A tryptophan on a helix near the N terminus marks the site considered here, on a bacterial HIT domain-containing protein. Around it lie proline, phenylalanine, leucine and isoleucine side chains, bordered by polar and charged loops. The binder is a 117-residue nanobody (VHH), numbered sequentially along its chain rather than by an antibody scheme. However plausible, the structures and binding effects described are computed, not measured.

Target sequence: MNDCPFCWIAAGHLSAHHVLQDEHTLAFLDIRPATPGHTLVIPRTHARDLWDITQERHGQVAAMVHRVAALLKAALAPEGLNVRHNTGRAAGQDVPHYHVHVVPRRTGDGLRPGWTPPPAPPQELEQVLARITQAR

Starting binder sequence: EVQLVESGGGLVQPGRSLTLSCAASGSISDSDIMGWYRQAPGKQRELVAAIINDSTYYADSVKGRFTISRDNAKNSIYLQMNSLRPEDTALYYCARYEGYSMYKIYWGQGTQVTVSS

In silico complex, binder last:
């Protein structure tokens, strides 16, 4: 048995506050929500991250994210949403089971203010693009 | 910072019972996953039981014999261990997850359980 909390929830071994579910996916509330209604959407089948999940399973999660977004809009009337996934510990992934955060937002909700990075020099952009193109 | 202190370990004969306690020094939430792990000599630490709200999970090796519970008034969790076997001999650790994180788990110091005739 995997020590993954999301696998435990998907198998029905631990409870969660379920938002929606279907044959392939689950949506449930984060227990340390950034804002009220912060929802996690996962595939039922374990995949570690974006590099591990199949295209088909990724698409199933994306469809559920869309359904959750519509439901949260109707239920909570947020002014906006963030939709985020983190792959790898460097990006802040804290559960090695692919999951998408759907976070309702309102003006003044206290989440970290954004800041605008400076533009990159065109040569830097061209060099990065060339490296990416080589990997195609 | 949450500190976790286990107690209740000891030497017991096979077939007997023991209750482990884990007191948290800081606030714990019903929404955080808490649990018990154990580590036998030469083995990796393994999950024994976990609890969130009133929902519980048990490793197959202890199902039906062990019961995890929580007392919010005492800021504590417990592990009732019945029908103890020699293979239950291990250092037992209390654990608290930060949310669902598998990389931010707070551990206690451990309490030894030895089951031997």
């Amino acid at each position: 048995m995997n020590d993954c909390p999301f696998c435990w929830i998907a198998a029905g071994h631990l409870s969660a506050h379920h938002v929606l579910q279907d044959e392939h996916t689950l949506a449930f509330l984060d227990i340390r929500p950034a804002t009220p209604g912060h929802t996690l959407v996962i595939p039922r089948t374990h995949a570690r991250d974006l590099w591990d999940i199949t295209q088909e399973r990724h698409g199933q999660v994306a469809a559920m994210v869309h359904r959750v977004a519509a439901l949260l809009k109707a239920a909570l009337a947020p002014e906006g949403l963030n939709v985020r996934h983190n792959t790898g510990r460097a990006a802040g992934q804290d559960v090695p089971h692919y999951h998408v955060h759907v976070v309702p937002r309102r003006t003044g909700d206290g989440l970290r203010p954004g800041w605008t990075p400076p533009p990159a020099p065109p040569q830097e952009l061209e060099q990065v693009l060339a490296r990416i193109t080589q990997a195609r | 910072e949450v500190q976790l202190v286990e107690s209740g370990g000891g030497l017991v004969q096979p077939g007997r019972s023991l209750t482990l306690s884990c007191a948290a020094s800081g606030s714990i939430s019903d929404s955080d996953i808490m649990g018990w792990y154990r580590q036998a000599p030469g083995k990796q630490r393994e999950l024994v039981a976990a609890i969130i709200n009133d929902s519980t999970y048990y490793a197959d090796s202890v199902k039906g014999r062990f019961t995890i519970s929580r007392d919010n008034a005492k800021n504590s969790i417990y592990l009732q261990m019945n029908s103890l076997r020699p293979e239950d001999t291990a250092l037992y650790y209390c654990a608290r997850y930060e949310g669902y994180s598998m990389y931010k788990i707070y551990w206690g110091q451990g309490t030894q359980v030895t089951v031997s005739s």

Every mutation is made in the binder. Each mutant is built on and compared with the baseline, the best design at that point, which is initially the starting binder.

Grafting p.Ser55Leu onto the baseline is predicted to loosen its grip on the target greatly. In CDR2, Ser55 rests against target Leu14 and Ser15 and hydrogen-bonds to the Ser15 backbone. The mutant cannot be placed reliably on the target, but leucine has no hydroxyl to offer and may be too bulky for so close an approach.

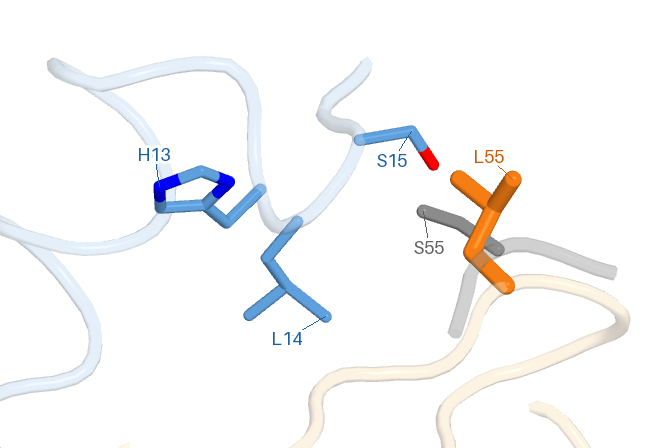
The p.Ser55Leu site, with the old side chain in gray, the new one in orange, and target His13, Leu14 and Ser15 in blue. These views use one predicted model apiece and draw its polar contacts as dashes; the text follows the consensus of the predictions, so the two can differ.

Compared with the baseline, p.Tyr100Phe produces looser predicted binding. Tyr100 of CDR3 sits in a hydrophobic pocket formed by target Phe6, Ile9, Phe28, Ile31 and Leu40. Phenylalanine keeps the ring and removes only the hydroxyl, which suggests that this group contributes, although the mutant complex is too uncertain to show how.

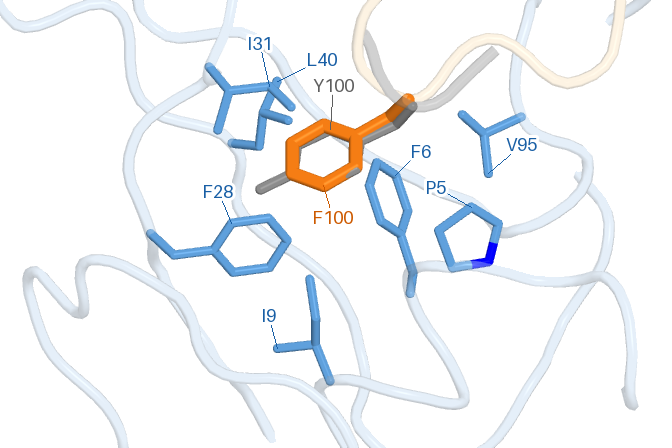
Close-up of p.Tyr100Phe with target Phe6, Ile9, Phe28, Ile31 and Leu40.

If the binder is given p.Tyr100Leu, it is expected to bind the target far worse. No dependable arrangement emerges for leucine in the pocket that tyrosine occupies. Hydrophobicity alone appears insufficient, perhaps because a shorter, branched side chain cannot span the surfaces reached by a flat ring.

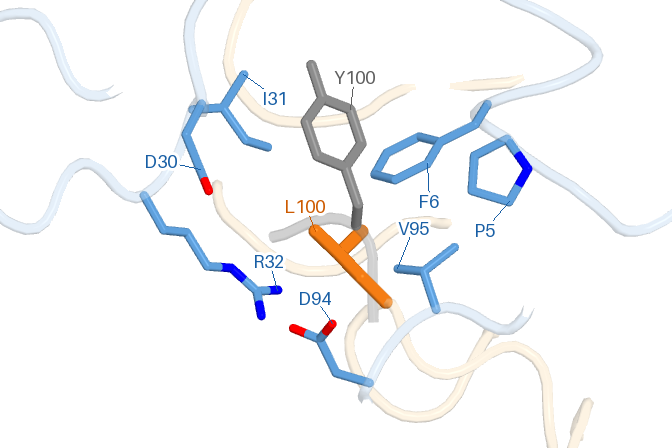
Close-up of p.Tyr100Leu with target Pro5, Phe6, Ile31 and Val95.

After p.Thr56Trp, the modelled binder holds on to the target about as tightly as the baseline does. Thr56 of CDR2 only grazes target His13 and Leu14, and tryptophan does the same. The much larger side chain seems to find no useful surface to cover, and threonine stays.

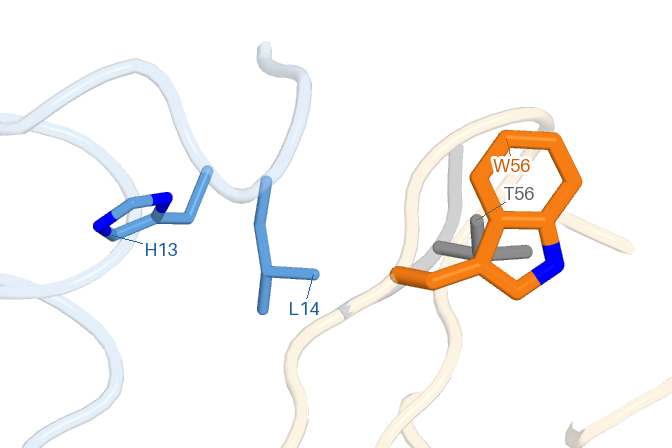
Close-up of p.Thr56Trp with target His13 and Leu14.

For the p.Tyr103Arg mutant, binding is expected to be much weaker than the baseline's. Tyr103 of CDR3 lies against target Arg89 and Asp94, whereas the mutant's contacts cannot be assigned. Arginine could in principle pair with the aspartate, but loss of the ring and repulsion from Arg89 may outweigh any such attraction.

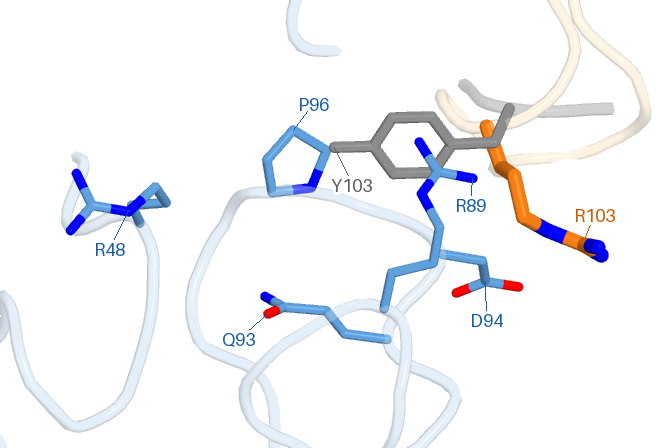
Close-up of p.Tyr103Arg with target Arg89, Gln93, Asp94 and Pro96.

Introducing p.Tyr97Leu into the baseline leaves its predicted grip essentially unchanged. Tyr97 of CDR3 leans on target Pro5, which leucine scarcely reaches. Neither the aromatic ring nor the full contact seems essential, but the mutation brings no advantage and is not kept.

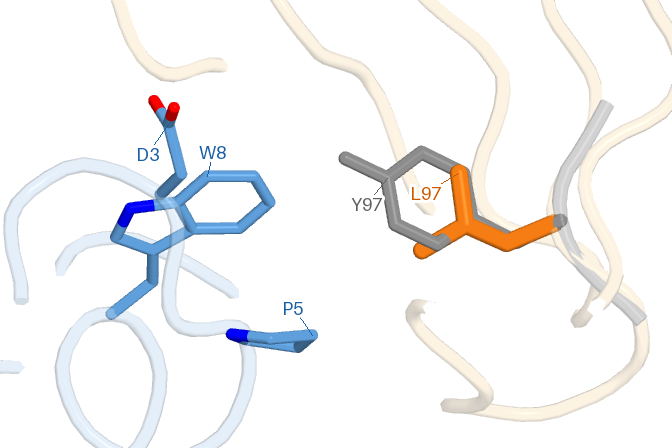
Close-up of p.Tyr97Leu with target Asp3, Pro5 and Trp8.

Relative to the baseline, p.Ser55Asn produces far looser computed binding. Serine's fit against target Leu14 and Ser15 gives way to an uncertain complex. Asparagine can form hydrogen bonds yet fares poorly, as leucine does, so the position probably needs serine's small size and its particular geometry toward the Ser15 backbone.

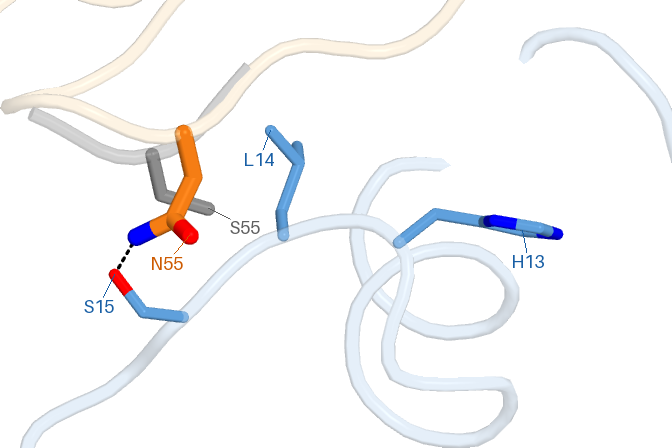
Close-up of p.Ser55Asn with target His13, Leu14 and Ser15.

Given p.Tyr97Val, the binder is predicted to bind much worse. Tyrosine contacts target Pro5, and the valine mutant has no well-defined placement. Because leucine is tolerated with little of that contact, its loss is an unlikely explanation. Valine, shorter and branched next to the backbone, may instead support the CDR3 conformation poorly.

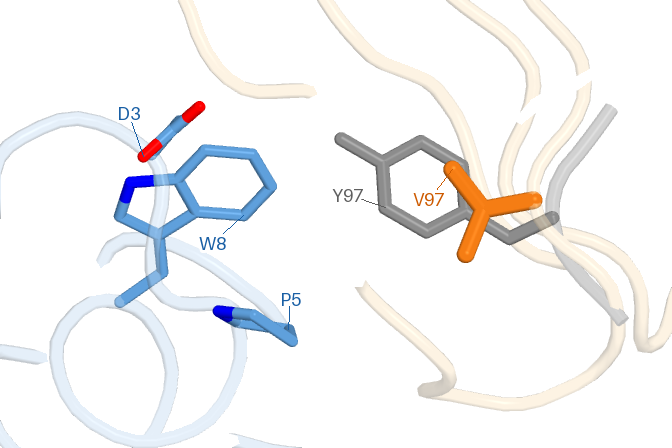
Close-up of p.Tyr97Val with target Asp3, Pro5 and Trp8.

After p.Ile33Leu, the binder is predicted to hold the target more tightly than the baseline does. This CDR1 position meets target Pro5 both before and after, while binder Tyr97 loses its own contact with that proline. Moving the branch one carbon outward may fit the proline ring better, though the contacts do not establish this. The mutant becomes the baseline.

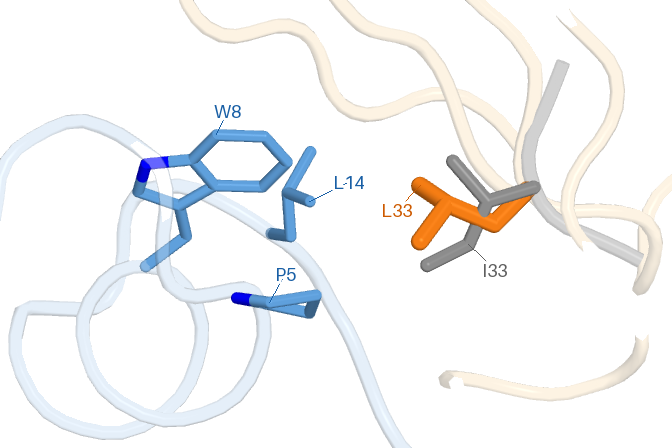
Close-up of p.Ile33Leu with target Pro5, Trp8 and Leu14.

For p.Tyr103Phe, expected binding is on par with the baseline's. Phenylalanine lies against target Arg89 and Asp94 just as tyrosine does. Together with the arginine mutant, this suggests that the ring matters at position 103 and that the hydroxyl, unlike that of binder Tyr100, is dispensable. Tyrosine is retained.

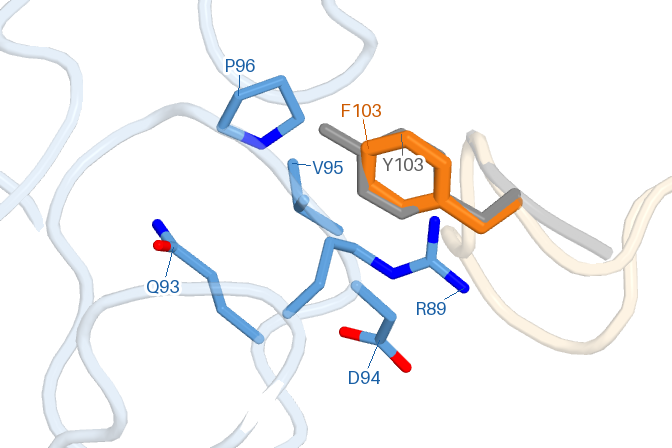
Close-up of p.Tyr103Phe with target Arg89, Asp94 and Pro96.

Grafting p.Ile52Leu onto the baseline improves its modelled grip on the target. Both isomers at this CDR2 position make hydrophobic contact with target Leu14, although binder Tyr57 ceases to do so in the mutant. No new partner accounts for the gain, which may reflect a better match of shapes. The mutation is carried forward alongside Leu33.

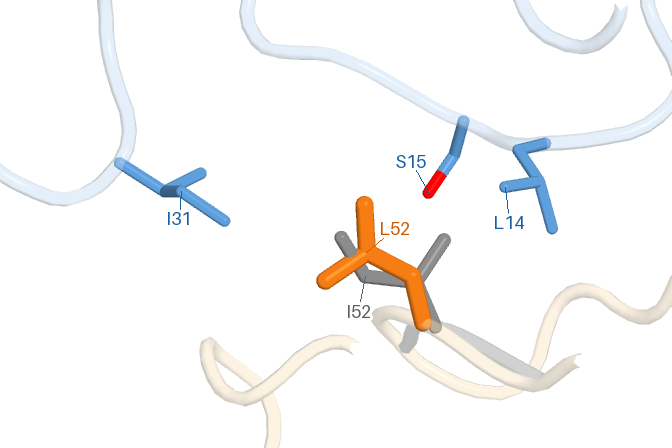
Close-up of p.Ile52Leu with target Leu14, Ser15 and Ile31.

Set against the baseline, p.Leu33Tyr produces much looser predicted binding. Leu33 sits against target Pro5, but the tyrosine mutant cannot be positioned with confidence. A long, rigid ring with a polar tip plausibly crowds a space that accommodates leucine.

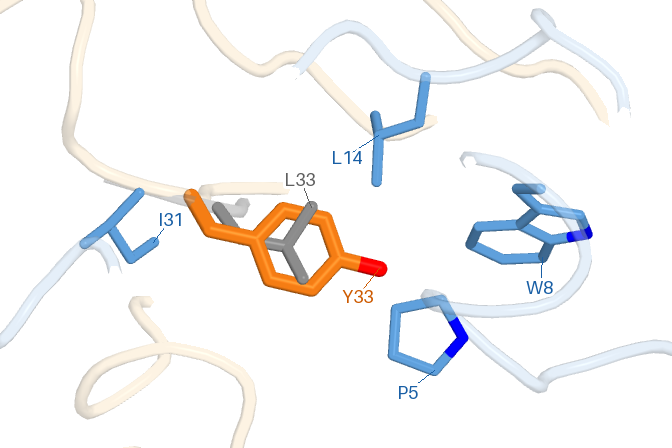
Close-up of p.Leu33Tyr with target Pro5, Trp8, Leu14 and Ile31.

If the binder receives p.Asn53Leu, it is expected to bind the target better. Asn53 of CDR2 merely brushes target Ser15 and His17, whereas leucine settles against Ser15, Ala16 and His17. Binder Asp54 also gains a hydrogen bond to target Ser15, and binder Tyr57 regains target Leu14. The nonpolar side chain thus appears to seat CDR2 more fully along this target loop, and Leu53 joins the baseline.

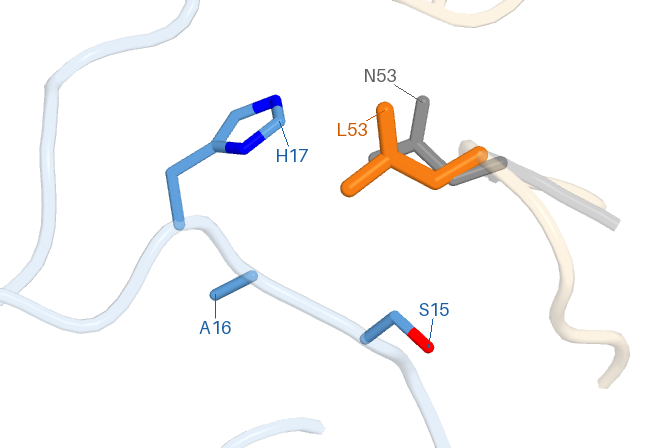
Close-up of p.Asn53Leu with target Ser15, Ala16 and His17.

After p.Leu33Thr, the modelled binder holds the target far more loosely than the baseline does. Whether any contact with target Pro5 survives is unclear, as the complex is poorly defined. Threonine is smaller and more polar than leucine and probably covers the proline less well. With the tyrosine result, this points to a medium-sized aliphatic side chain here.

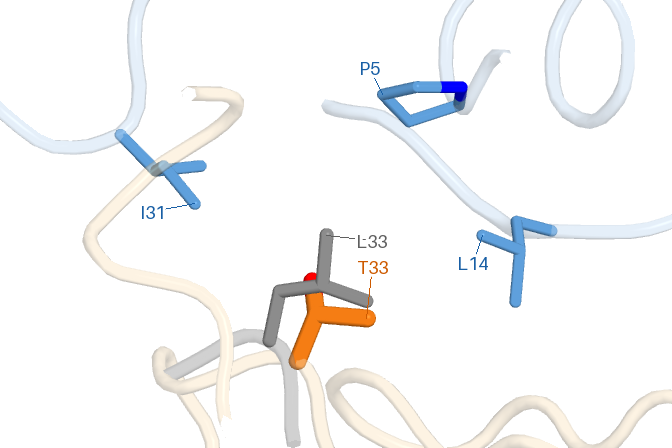
Close-up of p.Leu33Thr with target Pro5, Leu14 and Ile31.

For the p.Gly99Ile mutant, binding is expected to be far weaker than the baseline's. Gly99 of CDR3 makes only glancing contact with target Ile31 and Arg32, and no trustworthy placement is obtained with isoleucine. Glycine may provide the clearance or backbone angles that let the adjacent Tyr100 enter its pocket.

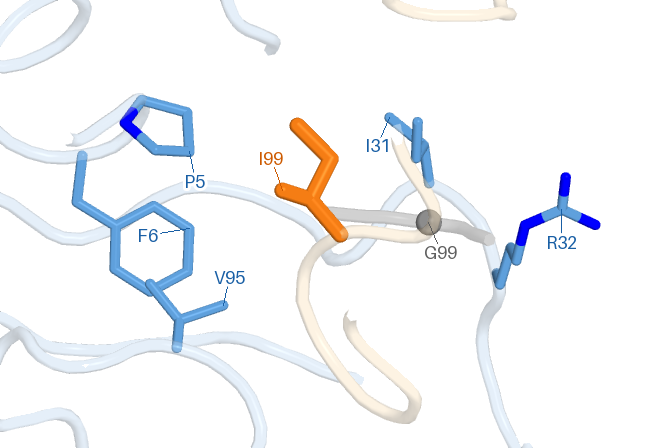
Close-up of p.Gly99Ile with target Pro5, Phe6, Ile31 and Arg32.

Adding p.Thr56Leu to the baseline loosens its predicted grip. Threonine skims target His13 and Leu14, leucine skims only His13, and neighbouring binder Tyr57 loses Leu14. Bulk alone is a doubtful cause, since tryptophan is tolerated in the starting binder, and the same Tyr57 contact disappears in the favorable p.Ile52Leu mutant. The contacts therefore leave this result unexplained.

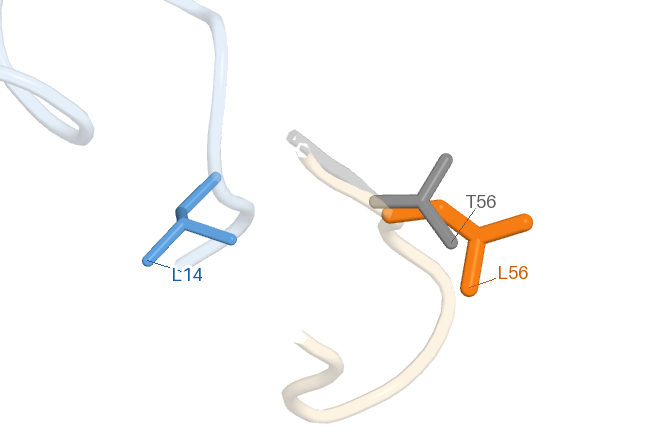
Close-up of p.Thr56Leu with target Leu14.

Compared with the baseline, p.Tyr57Val produces tighter computed binding. Valine at this CDR2 position keeps tyrosine's partners, target Trp8, His13 and Leu14. A compact hydrophobic side chain may fit beside the tryptophan with less crowding than another aromatic ring. Val57 is carried into the baseline.

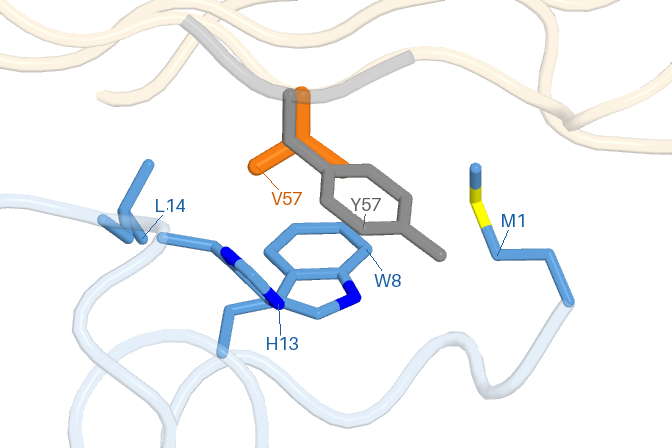
Close-up of p.Tyr57Val with target Trp8, His13 and Leu14.

Given p.Ser31Tyr, the binder is predicted to bind about as well as before. In this baseline, Ser31 of CDR1 hardly reaches target Ile31. Tyrosine forms a hydrogen bond to target His17, but binder Leu53 loses its contacts with target Ala16 and His17. The gain and loss may cancel, and serine stays.

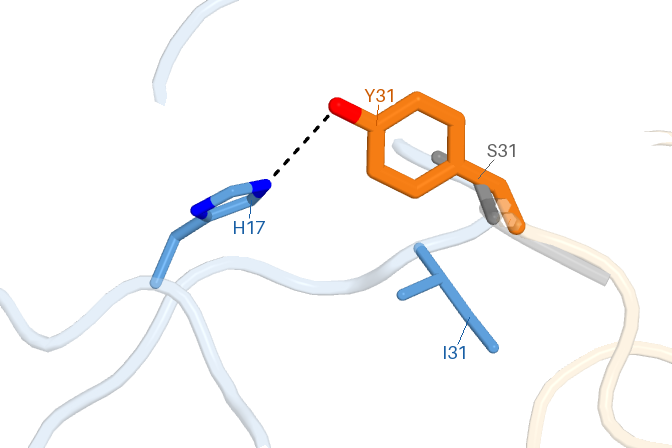
Close-up of p.Ser31Tyr with target His17 and Ile31.

The best design of the series combines p.Ile33Leu, p.Ile52Leu, p.Asn53Leu and p.Tyr57Val. It is predicted to bind far better than the starting binder, and its interface is modelled with confidence.

Final binder sequence: EVQLVESGGGLVQPGRSLTLSCAASGSISDSDLMGWYRQAPGKQRELVAAILLDSTVYADSVKGRFTISRDNAKNSIYLQMNSLRPEDTALYYCARYEGYSMYKIYWGQGTQVTVSS

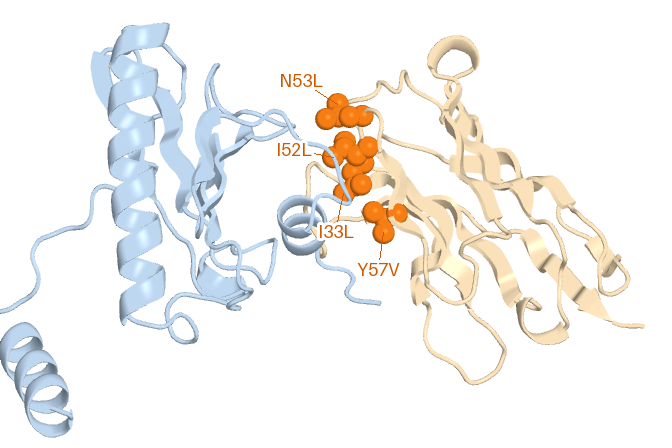
The whole final complex, with the target in pale blue, the binder in pale orange, and side chains that differ from the start as orange spheres.

Against this target, the predictions favor a CDR3 that places tyrosine at position 100 in the pocket of target Phe6, Ile9, Phe28, Ile31 and Leu40, with glycine before it and either tyrosine or phenylalanine at 103 against target Arg89 and Asp94. Binder Met102 adds contacts around target Pro5 and Pro96 and a backbone hydrogen bond with Asp94, while binder Leu47 and Ala50 meet target Trp8, although these positions are not varied.

Elsewhere, the predictions favor aliphatic side chains of modest size: leucine at 33 for target Pro5, leucine at 52 for target Leu14, leucine at 53 for target Ser15 to His17, and valine at 57 beside target Trp8. Among these hydrophobic contacts, position 55 is best left as serine, hydrogen-bonded to the target Ser15 backbone.

The substitutions to avoid, on the same computed evidence, are larger residues at binder positions 55 and 99, loss of the hydroxyl or ring at 100, arginine at 103, tyrosine or threonine at 33, valine at 97 and leucine at 56. Large aromatics at the peripheral positions 31 and 56 bring no predicted benefit, which suggests that this site rewards a close match of shape more than added bulk.